Nanobody variants against a bacterial DUF2147 domain-containing protein

The target is a bacterial DUF2147 domain-containing protein.

Target sequence: MIKSALTLSLGLLSLAAHAQMSPVGLWRSIDDESKQPKAEIRISQNAAGGLSGVVERSLQNNPNTEPNCNLCTDDRKDKPKIGMEIIRGGQQSDGKAVWEGGKILDPENGKNYSLRLTPIDGGKKLEVRGFIGAPILGRTQTWIRVQ

Starting nanobody sequence: EVQLVESGGGLVQPGGSLRLSCAASGFTFTLSDIIHWVRRAPGKGEELVARIRLKNGKTYYADSVKGRFTISADISKNTAYLQMNSLRVEDTAVYYCARIEIDENTGFAFQGTPHWGQGTLVTVSS

Structure prediction before any mutation:
Amino acid sequence: MIKSALTLSLGLLSLAAHAQMSPVGLWRSIDDESKQPKAEIRISQNAAGGLSGVVERSLQNNPNTEPNCNLCTDDRKDKPKIGMEIIRGGQQSDGKAVWEGGKILDPENGKNYSLRLTPIDGGKKLEVRGFIGAPILGRTQTWIRVQ
Amino acid sequence: EVQLVESGGGLVQPGGSLRLSCAASGFTFTLSDIIHWVRRAPGKGEELVARIRLKNGKTYYADSVKGRFTISADISKNTAYLQMNSLRVEDTAVYYCARIEIDENTGFAFQGTPHWGQGTLVTVSS
């Protein structure tokens, strides 16, 4: 019976595809104007399916940059931006590779945005759409998968 | 008092033209602003018609209006415009101006809280 070897190959390919079509991983954010990397954000998922995203490091070496979120208004006020949880919540929409209902904090201005995450390009990229109120006026960044 | 006031709407025949204006008062447009025109047709949802980023003049147009509509802004007059040519019955809607200021020093540059005008009605019919 040679079915086991073929099944393992197809199963491994299927599992790899599912893992890549997910917001979970290490992502590199890209500045819309300069097109330069800005930060690396690690997104993880809890047992209930909710997302958490943490700034692992900055890729911009500006010594004049404020290291703390002094404009934050919640539990993150005056905390270091590196190591900060900036993505909170979000759930996968039924049968779709889209995560909605979460929030993303911009630690530079302290503003908290509604968040839509969509893995694209086979999971190599992540569309990150932030908005307040109407999603039609939102703005999308594309982050690049590192891990 | 921060206000956006649209004007220039009205009744026009198919194939006609209108120029909508969006005048700001209580604040001044800056290079950090993104100006949007959004329309809501009777019985339909909102559609983003056009957008301009004032810093670099970069624009976006919905496919339904490309080649017919032109968004522009004159910061010295504190006014944005939507030139609408070759109008069709399907362009009938209330047109709203919306302004969002983007913080240029952020890694994400997400949209802030929009300021909306009250809208101006455009009716295209024979």

Nothing here is measured; all structures and binding outcomes are computational predictions.

What does the binder edit T106Y do? Thr106, in the CDR3 loop, hydrogen bonds to target Asp106 and, through its backbone, to target Lys38.

Result: Computed binding goes down. The variant cannot be placed reliably on the target; perhaps tyrosine is too bulky here.

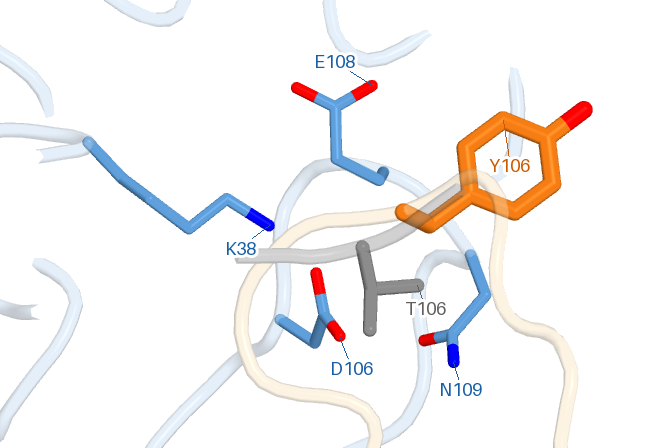
T106Y near target Lys38, Asp106, Glu108 and Asn109, with the old side chain gray, the new one orange and target residues blue. Throughout, dashed lines are the polar contacts of just the one model drawn; the text counts only contacts that most of the models share.

How does N105Y fare, given that CDR3 Asn105 only grazes target Glu108?

Result: It is predicted to be deleterious. The modelled complex is too uncertain to show why.

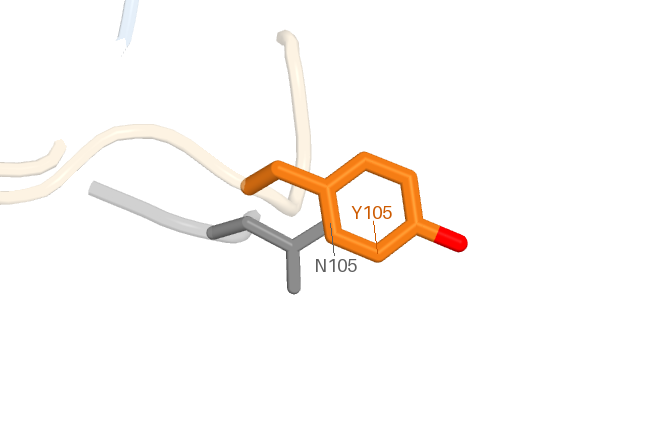
N105Y, with no target residue close enough to draw.

What about F110I with G112L? In CDR3, Phe110 rests against target Ile104, Tyr113, Val128 and Gly130, all in strands, while Gly112 brushes target Ile132.

Result: Computed binding drops sharply. No dependable structure emerges, and either edit could be responsible.

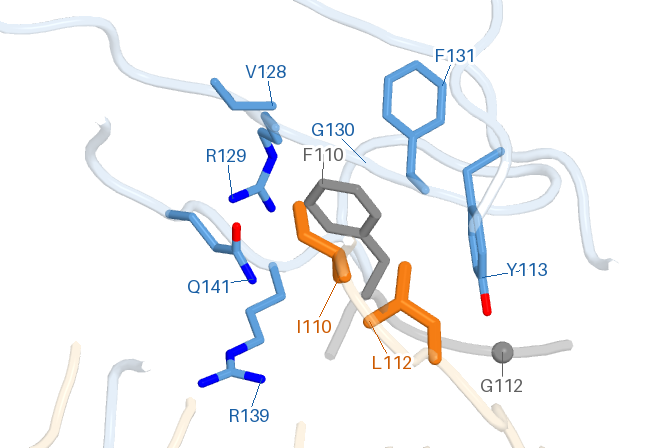
F110I and G112L near target Tyr113, Val128, Gly130 and Phe131.

How does F110W, a larger ring against those same target strands, compare?

Result: The variant is a poorer predicted binder. Its placement is uncertain, but tryptophan may exceed the available space.

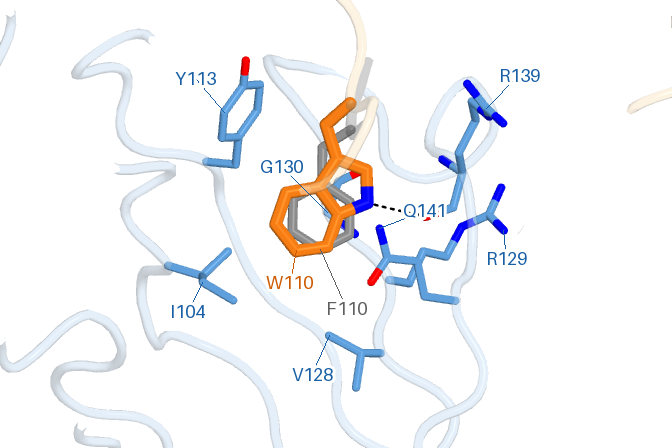
F110W near target Ile104, Tyr113, Val128 and Gly130.

What if F110Y adds a hydroxyl to that ring while P114L replaces a CDR3 proline lying against target Leu137?

Result: The pair is predicted to be strongly deleterious. Burying a hydroxyl or losing proline's rigidity could be costly, but no reliable contacts support either explanation.

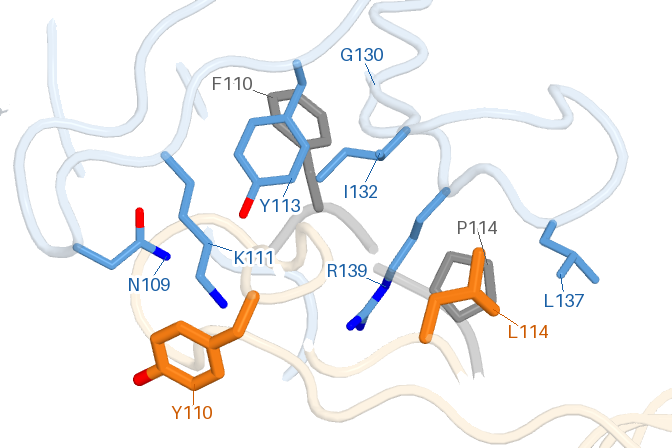
F110Y and P114L laid onto the earlier design's pose, near target Tyr113, Gly130, Ile132 and Leu137.

What follows from G107L, where CDR3 Gly107 makes only faint contact with target Lys38, Glu108 and Gln141?

Result: Computed binding goes up, and this variant replaces the start as the running best. Leu107 settles against target Lys38, Ala39 and Pro107, and its backbone hydrogen bonds to target Asp106. It probably covers nonpolar surface that glycine leaves exposed.

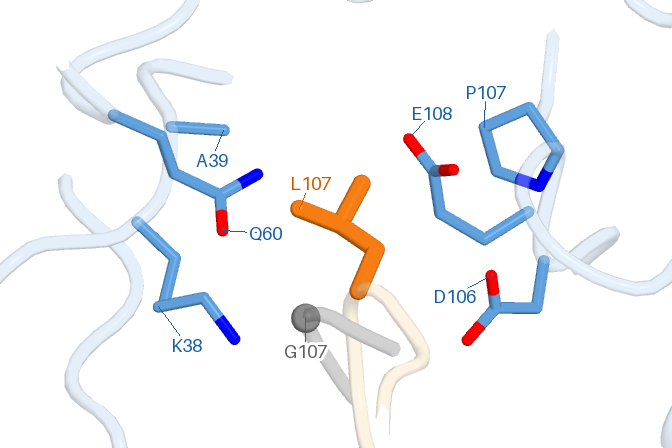
G107L near target Lys38, Ala39, Asp106 and Pro107.

What do N105H and T106N do together? Binder Asn105 still grazes target Glu108, while Thr106 keeps its hydrogen bonds and now leans on target Glu108 and Asn109.

Result: They are predicted to destabilize the complex. His105 remains peripheral, while Asn106 loses the hydrogen bond to target Asp106 and the packing against Glu108. Those losses may matter, though the edits are not tested separately.

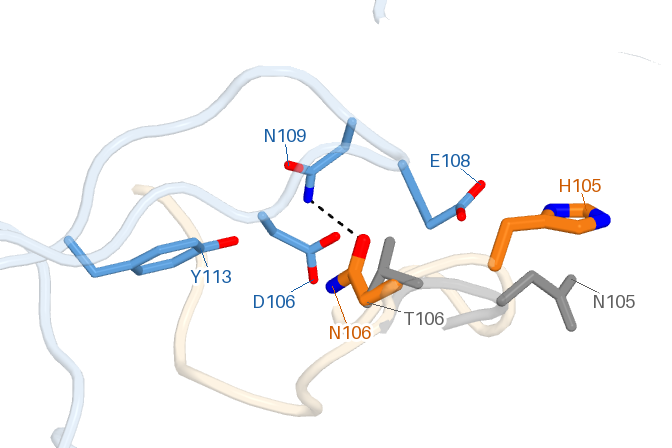
N105H and T106N near target Asp106, Glu108 and Asn109.

What happens with F110L, when binder Phe110 now contacts target Ile104, Tyr113 and Gly130?

Result: The edit is predicted to be neutral and is not kept. Leucine retains target Tyr113 and Gly130 but loses Ile104, suggesting that a suitably sized hydrophobic group can stand in for the ring.

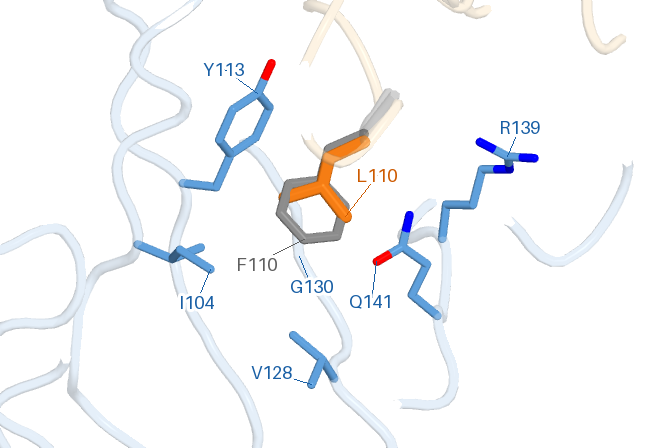
F110L near target Ile104, Tyr113 and Gly130.

Over in CDR2, what does N56T do to a residue that just reaches target Glu33?

Result: It is predicted to be beneficial and joins the running best. Thr56 is just as marginal a contact, so the local picture does not explain the gain. Elsewhere, binder Phe108 trades packing against target Gln141 for Ser29, and Phe110 regains target Val128.

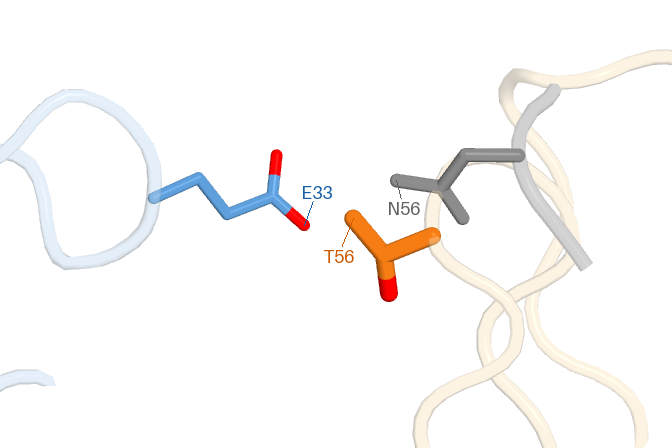
N56T beside target Glu33.

How do F108G and F110S fare together? CDR3 Phe108 nestles among target Ser29, Ile86, Ile104, Asp106 and Trp143, and Phe110 meets target Ile104, Tyr113, Val128, Gly130 and Gln141.

Result: The variant is a much poorer predicted binder. Gly108 keeps a backbone hydrogen bond to target Gln141 and Ser110 forms a hydrogen bond to target Asp106, but these apparently cannot replace the packing of both rings.

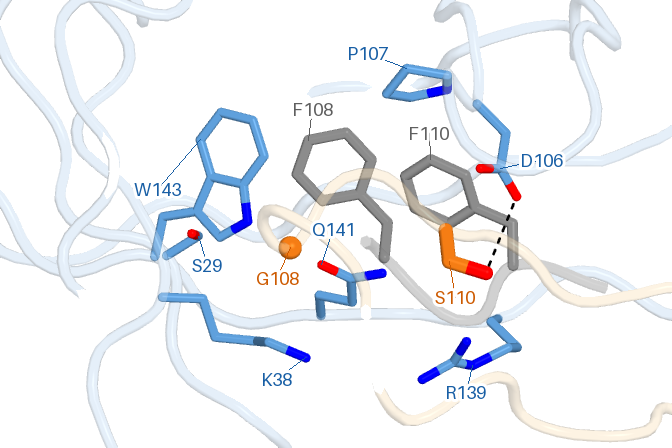
F108G and F110S near target Ser29, Asp106, Gln141 and Trp143.

What comes of T106S with Q111P? Binder Thr106 hydrogen bonds to target Lys38 and Asp106 and touches Glu108 and Asn109. CDR3 Gln111 lies against target Phe131 and hydrogen bonds to the backbone of target Ala134.

Result: Computed binding rises sharply, and both edits enter the running best. Ser106 makes only light contact, while Pro111 fits against target Gly130, Phe131, Gly138 and Arg139. Binder Val38 also reaches target Ile136, and Asn105 hydrogen bonds to the backbone of target Glu108. Proline may both fill this surface and stiffen CDR3, although this trial cannot apportion the credit.

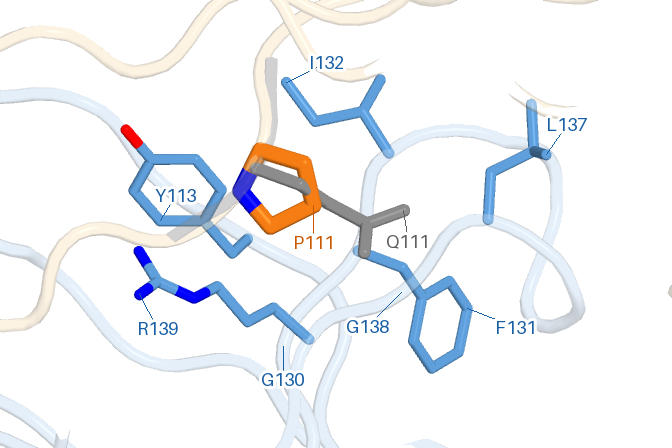
Q111P near target Gly130, Phe131, Gly138 and Arg139.

What does P111T do to that position against target Gly130, Phe131, Gly138 and Arg139?

Result: It is predicted to destabilize the complex greatly. Thr111 gains hydrogen bonds to the target backbone at Gly130 and Ile132 but stops packing against Gly130 and Phe131. This single edit shows that proline matters to the prediction, probably through its shape and rigidity.

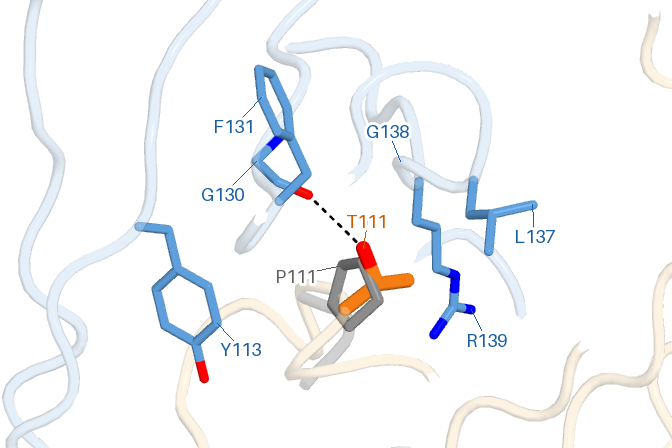
P111T near target Gly130, Phe131, Gly138 and Arg139.

How does F108W fare, with binder Phe108 now surrounded by target Ile86, Ile104, Asp106, Gln141 and Trp143?

Result: Computed binding is about unchanged, so phenylalanine stays. Tryptophan reaches target Ile41 and hydrogen bonds to the backbone of target Leu105, but binder Asp103 loses its salt bridge to target Lys111. The pocket seems roomy enough, with gains and losses cancelling.

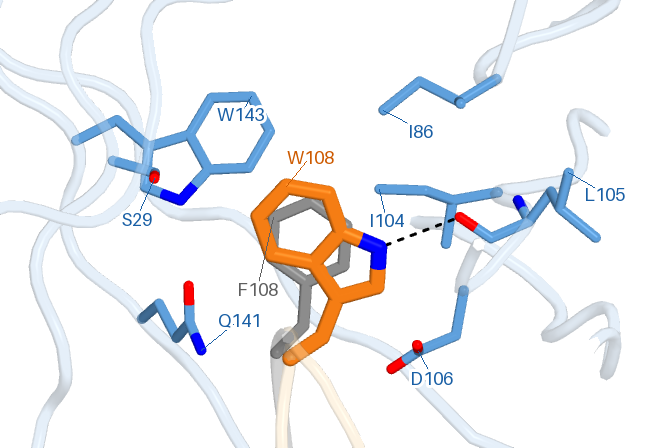
F108W near target Ile86, Ile104, Leu105 and Trp143.

And what of F108Y in the same pocket?

Result: Computed binding goes down. Tyrosine also bonds to the backbone of target Leu105, but it loses contact with target Ile86. Since tryptophan is tolerated, a hydroxyl in nonpolar surroundings is a likelier cause than size.

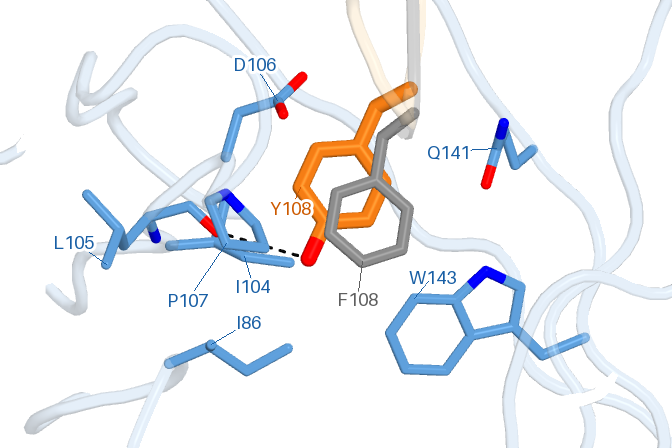
F108Y near target Ile86, Ile104, Leu105 and Trp143.

What happens when I102Q accompanies P111E? CDR3 Ile102 skims target Arg139, while Pro111 sits against target Gly130, Phe131, Gly138 and Arg139.

Result: The combination is predicted to be strongly deleterious. Gln102 stays peripheral, and Glu111 forms a salt bridge with target Arg139 but gives up Gly130 and Phe131. Losing proline is a plausible cause, as with P111T, though I102Q may contribute.

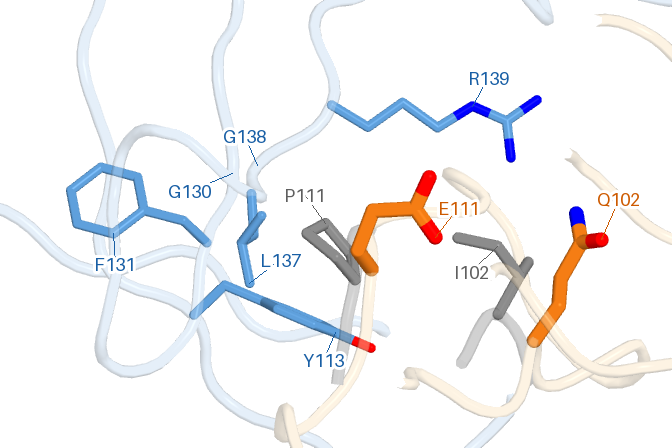
I102Q and P111E near target Gly130, Phe131 and Arg139.

What does F108G do alone, at the position facing target Ile86, Ile104, Asp106, Gln141 and Trp143?

Result: Computed binding falls steeply. Glycine keeps only a glancing contact with target Gln141, and binder Asp103 loses its links to target Asn109 and Lys111. The ring probably anchors the surrounding loop as well as filling the pocket.

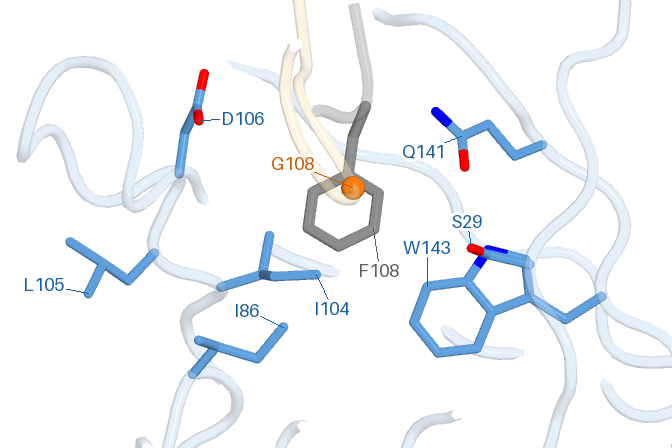
F108G near target Ile86, Ile104, Gln141 and Trp143.

How does L107F compare, when binder Leu107 rests on target Lys38 and Pro107 and bonds through its backbone to target Asp106?

Result: It is predicted to be neutral, and leucine stays. Phe107 keeps those contacts and adds target Ala39 and Glu108, while binder Asn105 loses its hydrogen bond. Leucine may already cover most of the useful surface.

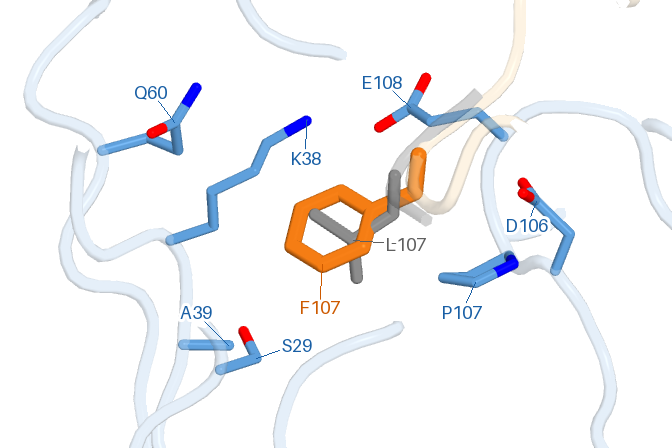
L107F near target Lys38, Ala39, Pro107 and Glu108.

The best design in this ranked series carries N56T, T106S, G107L and Q111P. It is a far better predicted binder than the start, with a confidently modelled interface.

Final sequence: EVQLVESGGGLVQPGGSLRLSCAASGFTFTLSDIIHWVRRAPGKGEELVARIRLKTGKTYYADSVKGRFTISADISKNTAYLQMNSLRVEDTAVYYCARIEIDENSLFAFPGTPHWGQGTLVTVSS

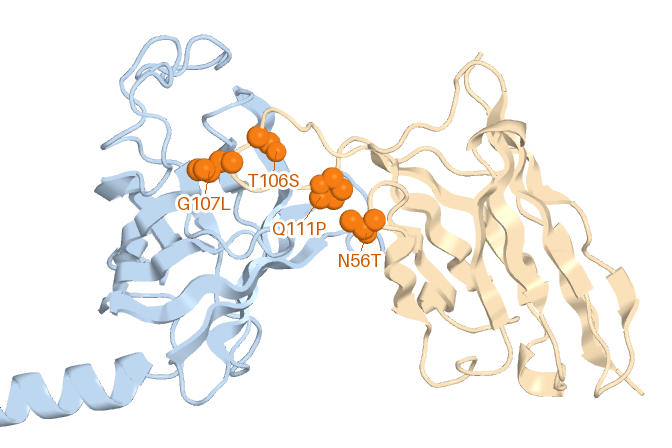
The whole final complex, with the target pale blue, the binder pale orange and side chains that differ from the start as orange spheres.

The predictions favor a binder that lays a hydrophobic stretch of CDR3 across the target's strands, held by backbone hydrogen bonds to target Asp106, Arg139 and Gln141. Binder position 107 suits leucine or phenylalanine against target Lys38 and Pro107. Position 108 needs phenylalanine or tryptophan among target Ile86, Ile104 and Trp143. Position 110 takes phenylalanine or leucine beside target Tyr113, and position 111 favors proline against target Gly130 and Phe131. Threonine is preferred to asparagine at binder position 56, for unclear reasons, while Ser106 is never tested alone.

Around this core, binder His36, Val38, Leu48, Ala98, Ile100, Pro114 and Trp116 cradle target Ile136 and Leu137, and binder Arg53 and Asp103 form salt bridges with target Glu33 and Lys111, respectively, though no trial isolates their contributions. The predictions argue against tyrosine at binder positions 105, 106 and 108, glycine at 108, tryptophan at 110, and trading the close packing of this core for new hydrogen bonds or a salt bridge.